The target is a bacterial VapC family toxin from a type II toxin-antitoxin system.

Target sequence: MTTVLLDTHTVLWFWWDDPQLSPGAKAVICDPQVRKLVSLVTPWEVAIKVSRNKLDIGSPYARFFPQHMVRTFFEWLIPTEAHFCRLVALPFHHRDPFDRLLVAQALAENIPLVSGDAAFDPYGVPRIW

Starting minibinder sequence: NRLARAIKVIEKLLEDVIKEVGPDSSLGKFAQAYIDDIRRDKSVVRELYRKANEAGFFYELAAEALLQ

The two are predicted to dock like this:
């Protein structure tokens, strides 16, 4: 069973049917043979951006994630102690704390990240786009 | 039984999603791919759902809530 971790933009672009989502990412997300994980980083990042009026999600926040997660069979990836241990050891290729925790989780779980952001590549995490 | 009922509910959810968002949308294509898998002899989706229900996840209740 193949497992992948979706970054925040990948999740949102899939749910919004946004053309910025690559054909390769869409193919992976639509494949029933693949488990799709969403970090709790994603709802945290979205909540902060919505609260600062930096992101419009088109519905009340309380309904957004429950509504979409049920329809897509995405599974939550909750941060663990091992994930935080990996985060502490990461080199500083990013300043964004959300991205740093996301890559730490992917490396700790030994799974690829589905992301269009090549800035993840210096960490050595396999990236699908 | 519970598994057979849950699979019916999930298929209905996926069919309704396709009607709502259209078959050519990303979510419509996702839903169709999962429907196709559920109908195969060695369905991965049915096996994942069985394991989730054994762990206490009751997807049929969540799916019924979304159909309202």
């Amino acid at each position: 069973m193949t497992t992948v971790l979706l970054d925040t933009h990948t999740v949102l672009w899939f749910w919004w049917d946004d053309p910025q989502l690559s054909p390769g990412a869409k193919a992976v997300i639509c494949d029933p043979q693949v488990r799709k994980l969403v970090s709790l980083v994603t709802p945290w990042e979205v909540a902060i951006k919505v609260s600062r009026n930096k992101l419009d999600i088109g519905s009340p926040y309380a309904r957004f994630f429950p509504q979409h997660m049920v329809r897509t069979f995405f599974e939550w990836l909750i941060p663990t102690e091992a994930h935080f241990c990996r985060l502490v050891a990461l080199p500083f290729h990013h300043r964004d704390p959300f991205d740093r925790l996301l890559v730490a989780q992917a490396l700790a779980e030994n799974i690829p990240l589905v992301s269009g952001d090549a800035a993840f590549d210096p960490y050595g995490v396999p990236r699908i786009w | 039984n519970r598994l057979a009922r849950a699979i019916k509910v999930i298929e209905k959810l996926l069919e309704d999603v396709i009607k709502e968002v259209g078959p050519d949308s990303s979510l419509g294509k996702f839903a169709q791919a999962y429907i196709d898998d559920i109908r195969r002899d060695k369905s991965v989706v049915r096996e994942l759902y069985r394991k989730a229900n054994e762990a206490g996840f009751f997807y049929e209740l969540a799916a019924e809530a979304l159909l309202q």

All structures and effects on binding here are computed predictions, presumably reasonable but never measured.

## Round 1: F30L

Phe30, in the binder's second helix, rests against target Phe14, Ile29, Cys30, Thr72 and Phe73. True or false: F30L strengthens predicted binding.

Result: True, and this becomes the working design. Leu30 still touches target Phe14, Cys30 and Thr72. The binder shifts: its Arg50 forms a salt bridge with target Glu75 and its Lys51 meets target Phe73 and Glu75, while its Ser26 and Val44 lose contacts. The smaller hydrophobic side chain may let the third helix settle closer.

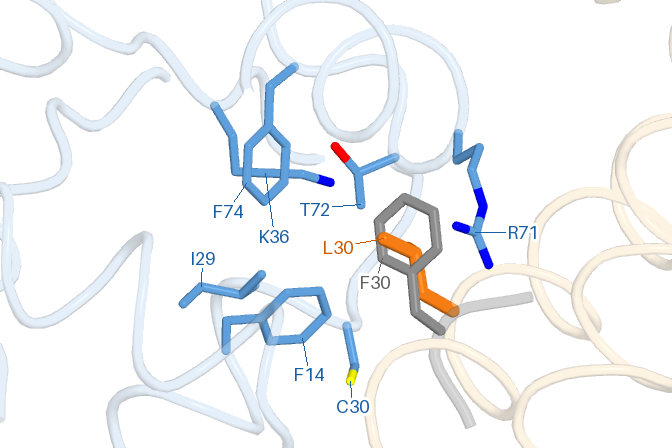
F30L, with the old side chain gray, the new one orange, and target residues including Phe14, Cys30 and Thr72 blue. Here and below, any dashes link polar atoms that lie close in one sampled model; the text goes by what most predictions agree on, which may be fewer bonds.

## Round 2: S26R

Binder Ser26, in the second helix, touches target Phe14 and Lys26 and hydrogen-bonds to target Asp17, including through the backbone. May I ask whether S26R is bad news for predicted binding?

Result: Yes, very bad news. No reliable bound arrangement emerges. Arginine probably crowds this small site and brings positive charge near target Lys26.

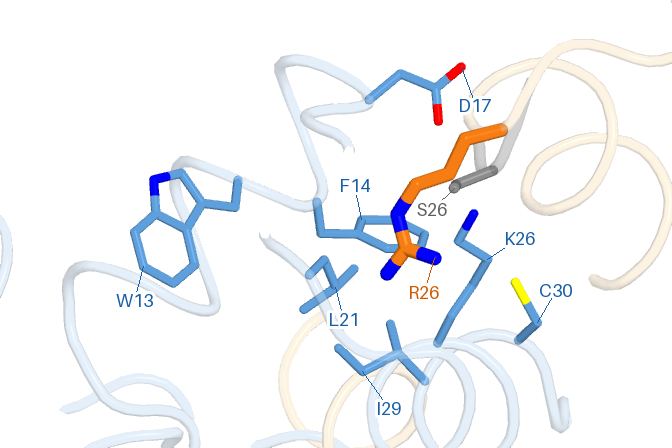
S26R overlaid on the earlier pose, near target Phe14, Asp17 and Lys26.

## Round 3: L13M

Leu13, in the binder's first helix, leans on target Phe73. Is L13M a predicted upgrade?

Result: No, more of a sidegrade, so leucine stays. Met13 touches target Arg71 as well as Phe73, but the added reach brings no clear benefit here.

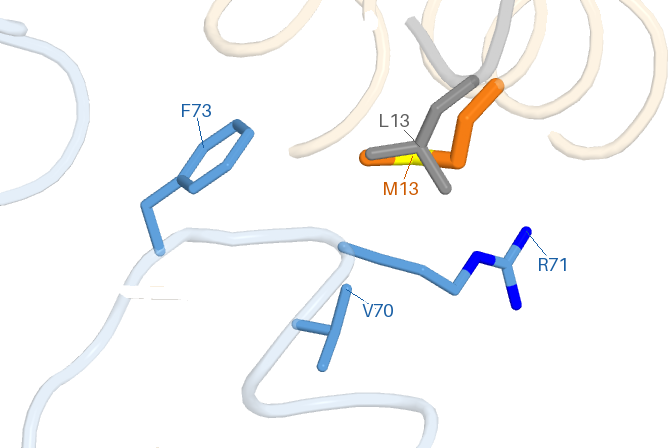
L13M beside target Val70, Arg71 and Phe73.

## Round 4: F58I

Phe58, in the binder's third helix, has no consistent contact with the target. True or false: F58I strengthens predicted binding.

Result: False; it is essentially unchanged, and Phe58 stays. Ile58 meets target Trp76 and Ile78, and the contacts do not explain why this fails to help.

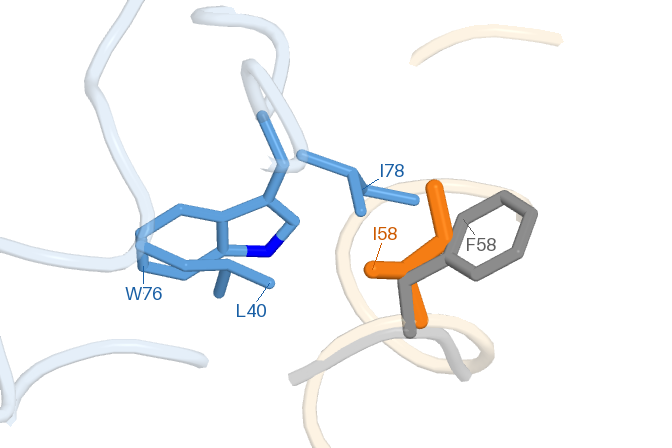
F58I beside target Leu40, Trp76 and Ile78.

## Round 5: L30T

Binder Leu30 sits against target Phe14, Cys30 and Thr72. Is L30T bad news for modelled binding?

Result: Yes, it fares far worse, and the binder cannot be placed with confidence. Threonine is shorter and more polar, so it probably covers this largely hydrophobic patch poorly. Its branching near the backbone also suits a helix less well.

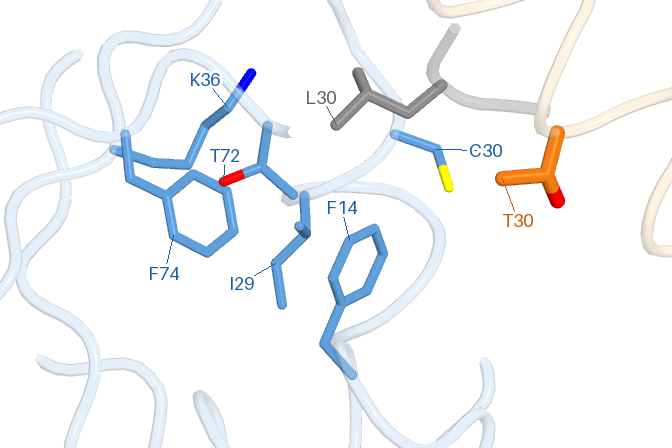
L30T overlaid on the earlier pose, near target Phe14, Cys30 and Thr72.

## Round 6: Y34N

Tyr34, in the binder's second helix, lies against target Pro32 and Phe73 and hydrogen-bonds to target Lys36. Is Y34N an upgrade?

Result: No, a large predicted downgrade, with no dependable binding position. Asparagine can form hydrogen bonds, but it likely lacks the reach and broad ring surface needed to span these target residues.

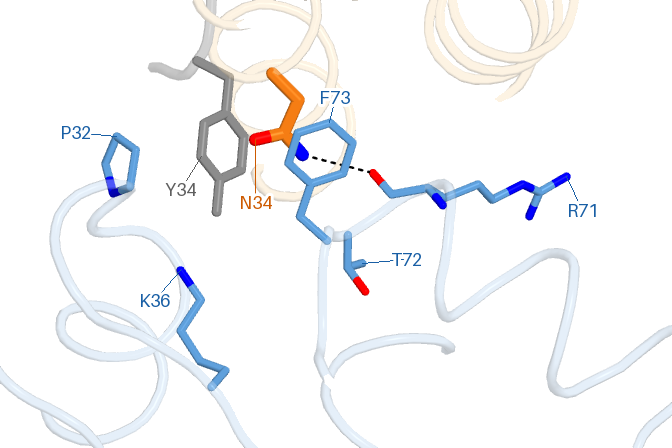
Y34N beside target Pro32, Lys36 and Phe73.

## Round 7: L30Q

The working design still has Leu30 against target Phe14, Cys30 and Thr72. True or false: L30Q strengthens predicted binding.

Result: False; modelled binding gets much weaker, and the binder's placement is uncertain. Glutamine suits helices and is long enough, so its failure alongside threonine suggests that the site needs hydrophobic character.

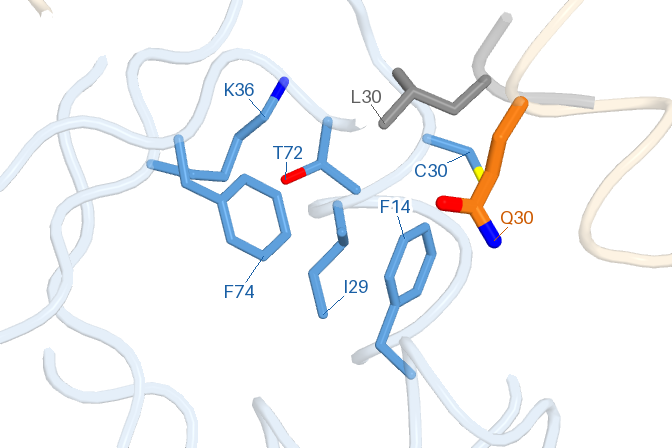
L30Q overlaid on the earlier pose, near target Phe14, Cys30 and Thr72.

## Round 8: L14S

Leu14, in the binder's first helix, presses against target Phe73. Might L14S be bad news for predicted binding?

Result: Yes, it is bad news. Ser14 only grazes Phe73, and the binder shifts. Some contacts form elsewhere, but hydrogen bonds to target Lys36 and Gln33 disappear, as does the salt bridge from binder Arg50 to target Glu75. Leucine's bulk probably helps hold the binder in position.

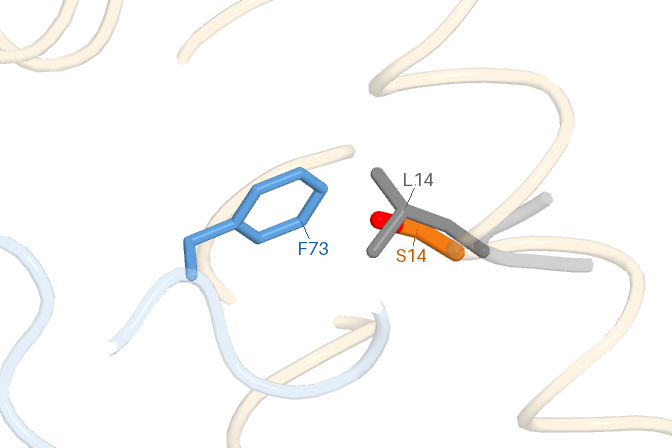
L14S beside target Phe73.

## Round 9: A33I

Ala33, in the binder's second helix, touches target Pro32. Is A33I an upgrade?

Result: No, a predicted sidegrade, and alanine stays. Ile33 touches the same proline, while binder Asp37 loses its hydrogen bond to target Gln33. There seems to be room for more bulk but little reward for it.

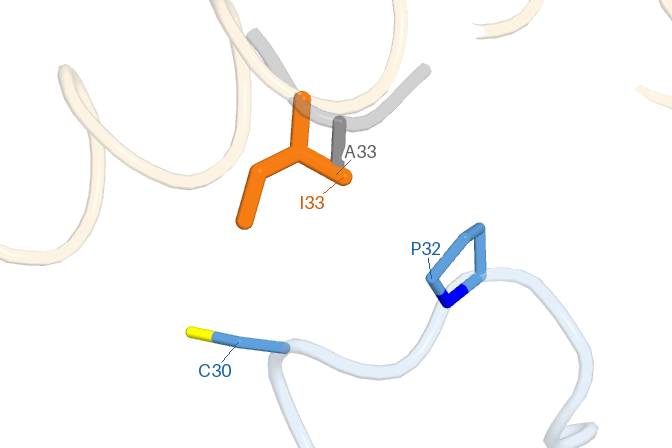
A33I beside target Cys30 and Pro32.

## Round 10: K51Y

Lys51, in the binder's third helix, lies along target Phe73 and Glu75 and forms a salt bridge with the latter. True or false: K51Y strengthens predicted binding.

Result: False; binding is expected to be far weaker, and no trustworthy bound position is found. Tyrosine cannot supply the positive charge, and its rigid ring may fit badly where a flexible chain lay.

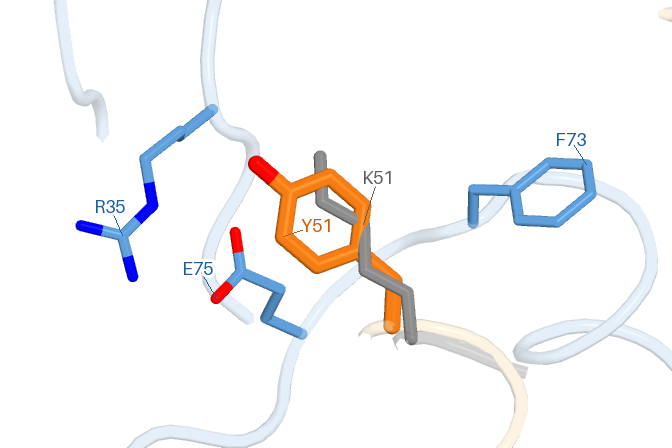
K51Y beside target Arg35, Phe73 and Glu75.

## Round 11: L66Y

Leu66, in the binder's fourth helix, makes no stable target contact in the working design. Is L66Y bad news for predicted binding?

Result: No, neither good nor bad, and leucine stays. Tyr66 also finds no regular partner on the target, which may be why the swap matters little.

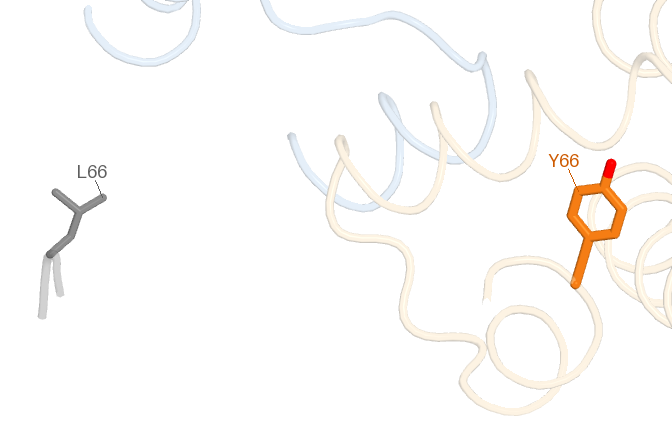
L66Y, with the old binder overlaid on the new pose and no target residue close enough to draw.

## Round 12: L66D

Binder Leu66 remains without a consistent target partner. Is L66D an upgrade?

Result: No, a predicted downgrade. Asp66 has no lasting target contact either, so contacts do not explain the loss. Since tyrosine is tolerated, the short, charged aspartate may disturb the binder's own helix or packing.

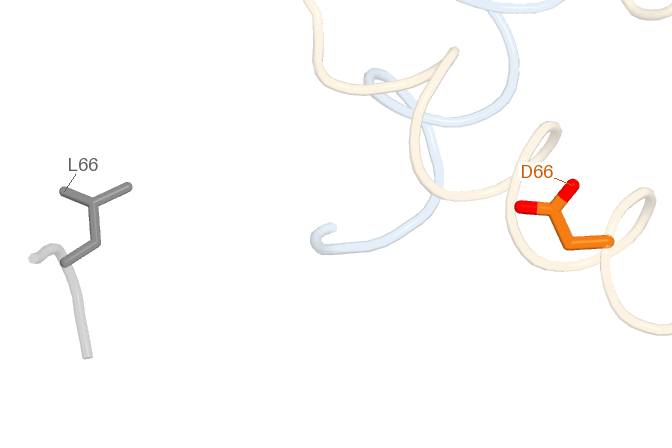
L66D, with the old binder overlaid on the new pose and no target residue near enough to show.

## Round 13: D37E

Asp37, in the binder's second helix, touches target Pro32 and hydrogen-bonds to target Gln33. True or false: D37E strengthens predicted binding.

Result: True, and the change joins the working design. Glu37 keeps both interactions. Elsewhere, binder Phe58 now meets target Leu40 and Trp76, and binder Leu61 meets target Arg63. The longer side chain may preserve the hydrogen bond while letting the binder settle against these other residues.

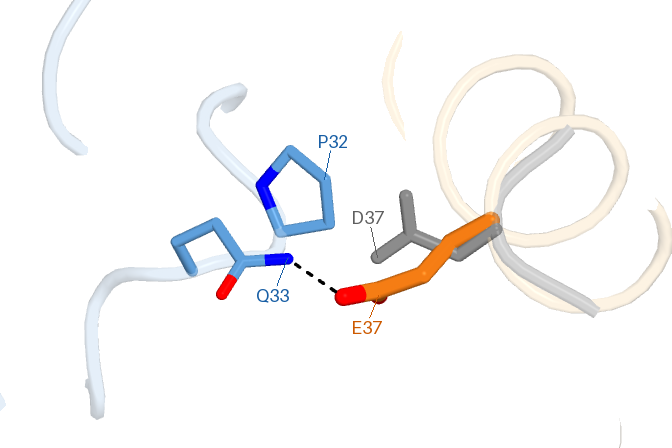
D37E beside target Pro32 and Gln33.

## Round 14: L48V

Leu48, in the binder's third helix, rests on target Phe73. May I ask whether L48V is bad news for modelled binding?

Result: Yes, very bad news. Val48 still touches Phe73, and binder Ser26 gains a hydrogen bond to target Lys26. However, binder Ala52 and Leu66 lose target Val70, and binder Leu61 loses target Arg63. Valine, shorter and less suited to helices, may alter how this part of the binder sits.

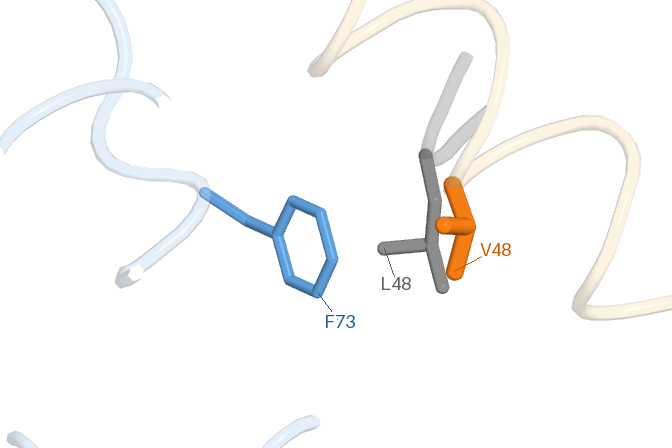
L48V beside target Phe73.

## Round 15: S26T

Binder Ser26 still touches target Phe14 and Lys26 and hydrogen-bonds to target Asp17. Is S26T an upgrade?

Result: No, a predicted downgrade. Thr26 keeps Phe14 and the bonds to Asp17 but loses Lys26. Binder Ala52, Phe58 and Leu61 also lose target Val70, Ile78 and Arg63, respectively. Together with the arginine result, this suggests that even an extra methyl group is awkward here.

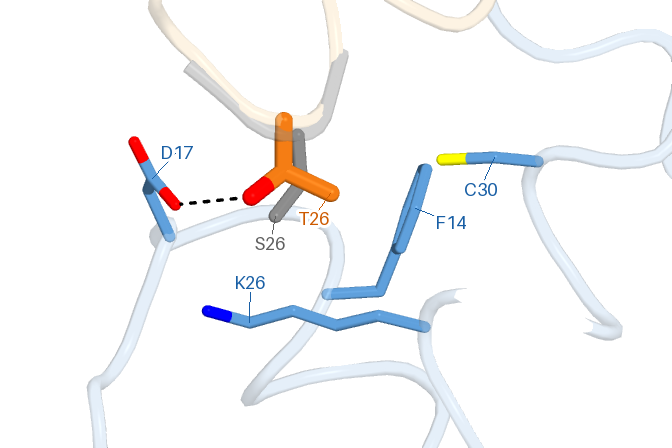
S26T beside target Phe14, Asp17 and Lys26.

## Round 16: L13M

Binder Leu13 still leans on target Phe73, now in a working design that carries Glu37. True or false: L13M strengthens predicted binding.

Result: True, it improves, and the change is kept. Met13 touches target Arg71 and Phe73, while binder Ala52 loses target Val70. Methionine makes the same contacts in round 3 without benefit, so they alone do not explain the gain. D37E may seat the binder so that the extra reach becomes useful.

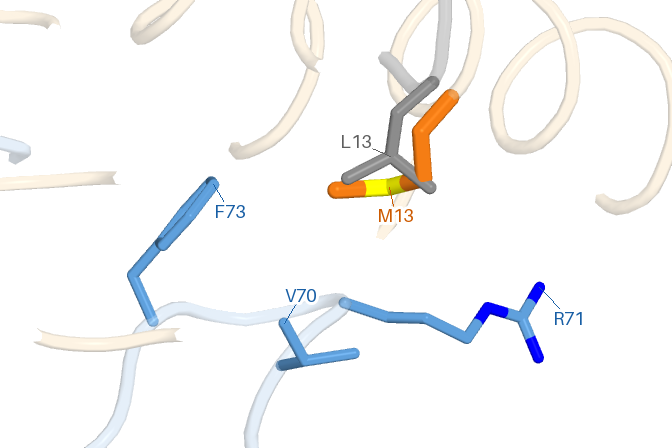
L13M near target Val70, Arg71 and Phe73.

## What the target wants

The best design carries F30L, D37E and L13M. It is predicted to bind far better than the starting design, with a confidently modelled interface.

Final sequence: NRLARAIKVIEKMLEDVIKEVGPDSSLGKLAQAYIDEIRRDKSVVRELYRKANEAGFFYELAAEALLQ

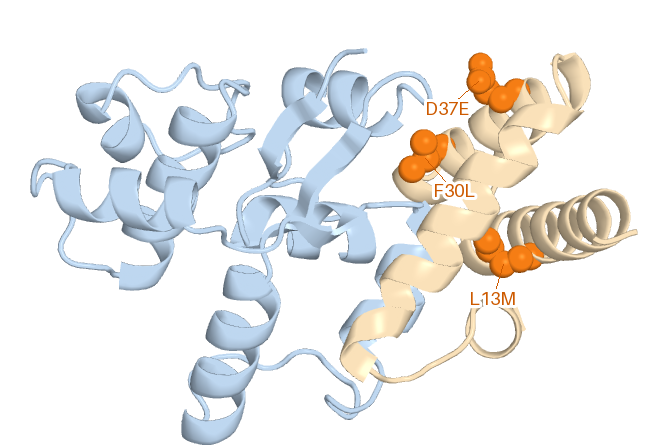
The whole final complex, with the target pale blue, the binder pale orange and the side chains changed by F30L, D37E and L13M as orange spheres.

The predictions favor hydrophobic packing around target Phe73, supplied by binder Ile10, Met13, Leu14, Tyr34, Leu48 and the stem of Lys51. Methionine outdoes leucine at binder position 13 only once Glu37 is present. At the patch formed by target Phe14, Cys30 and Thr72, they favor leucine over phenylalanine at binder position 30.

Among polar contacts, they favor a small serine at binder position 26 for target Asp17, glutamate at 37 for target Gln33, and a positive lysine at 51 for target Glu75. Binder Arg50 also pairs with target Glu75, and binder Glu20 with target Arg71, though neither is tested directly.

Binder positions 33, 58 and 66 tolerate the hydrophobic or aromatic replacements tried. Phe58 and Leu66, however, are tested while they lack stable target contacts, and both touch the target in the final design, so that freedom may not carry over.

The predictions argue against polar residues at binder position 30, larger ones at 26, smaller ones at 14, 34 and 48, tyrosine at 51 and aspartate at 66. Even conservative changes such as S26T and L48V can keep their main local contacts and still weaken predicted binding.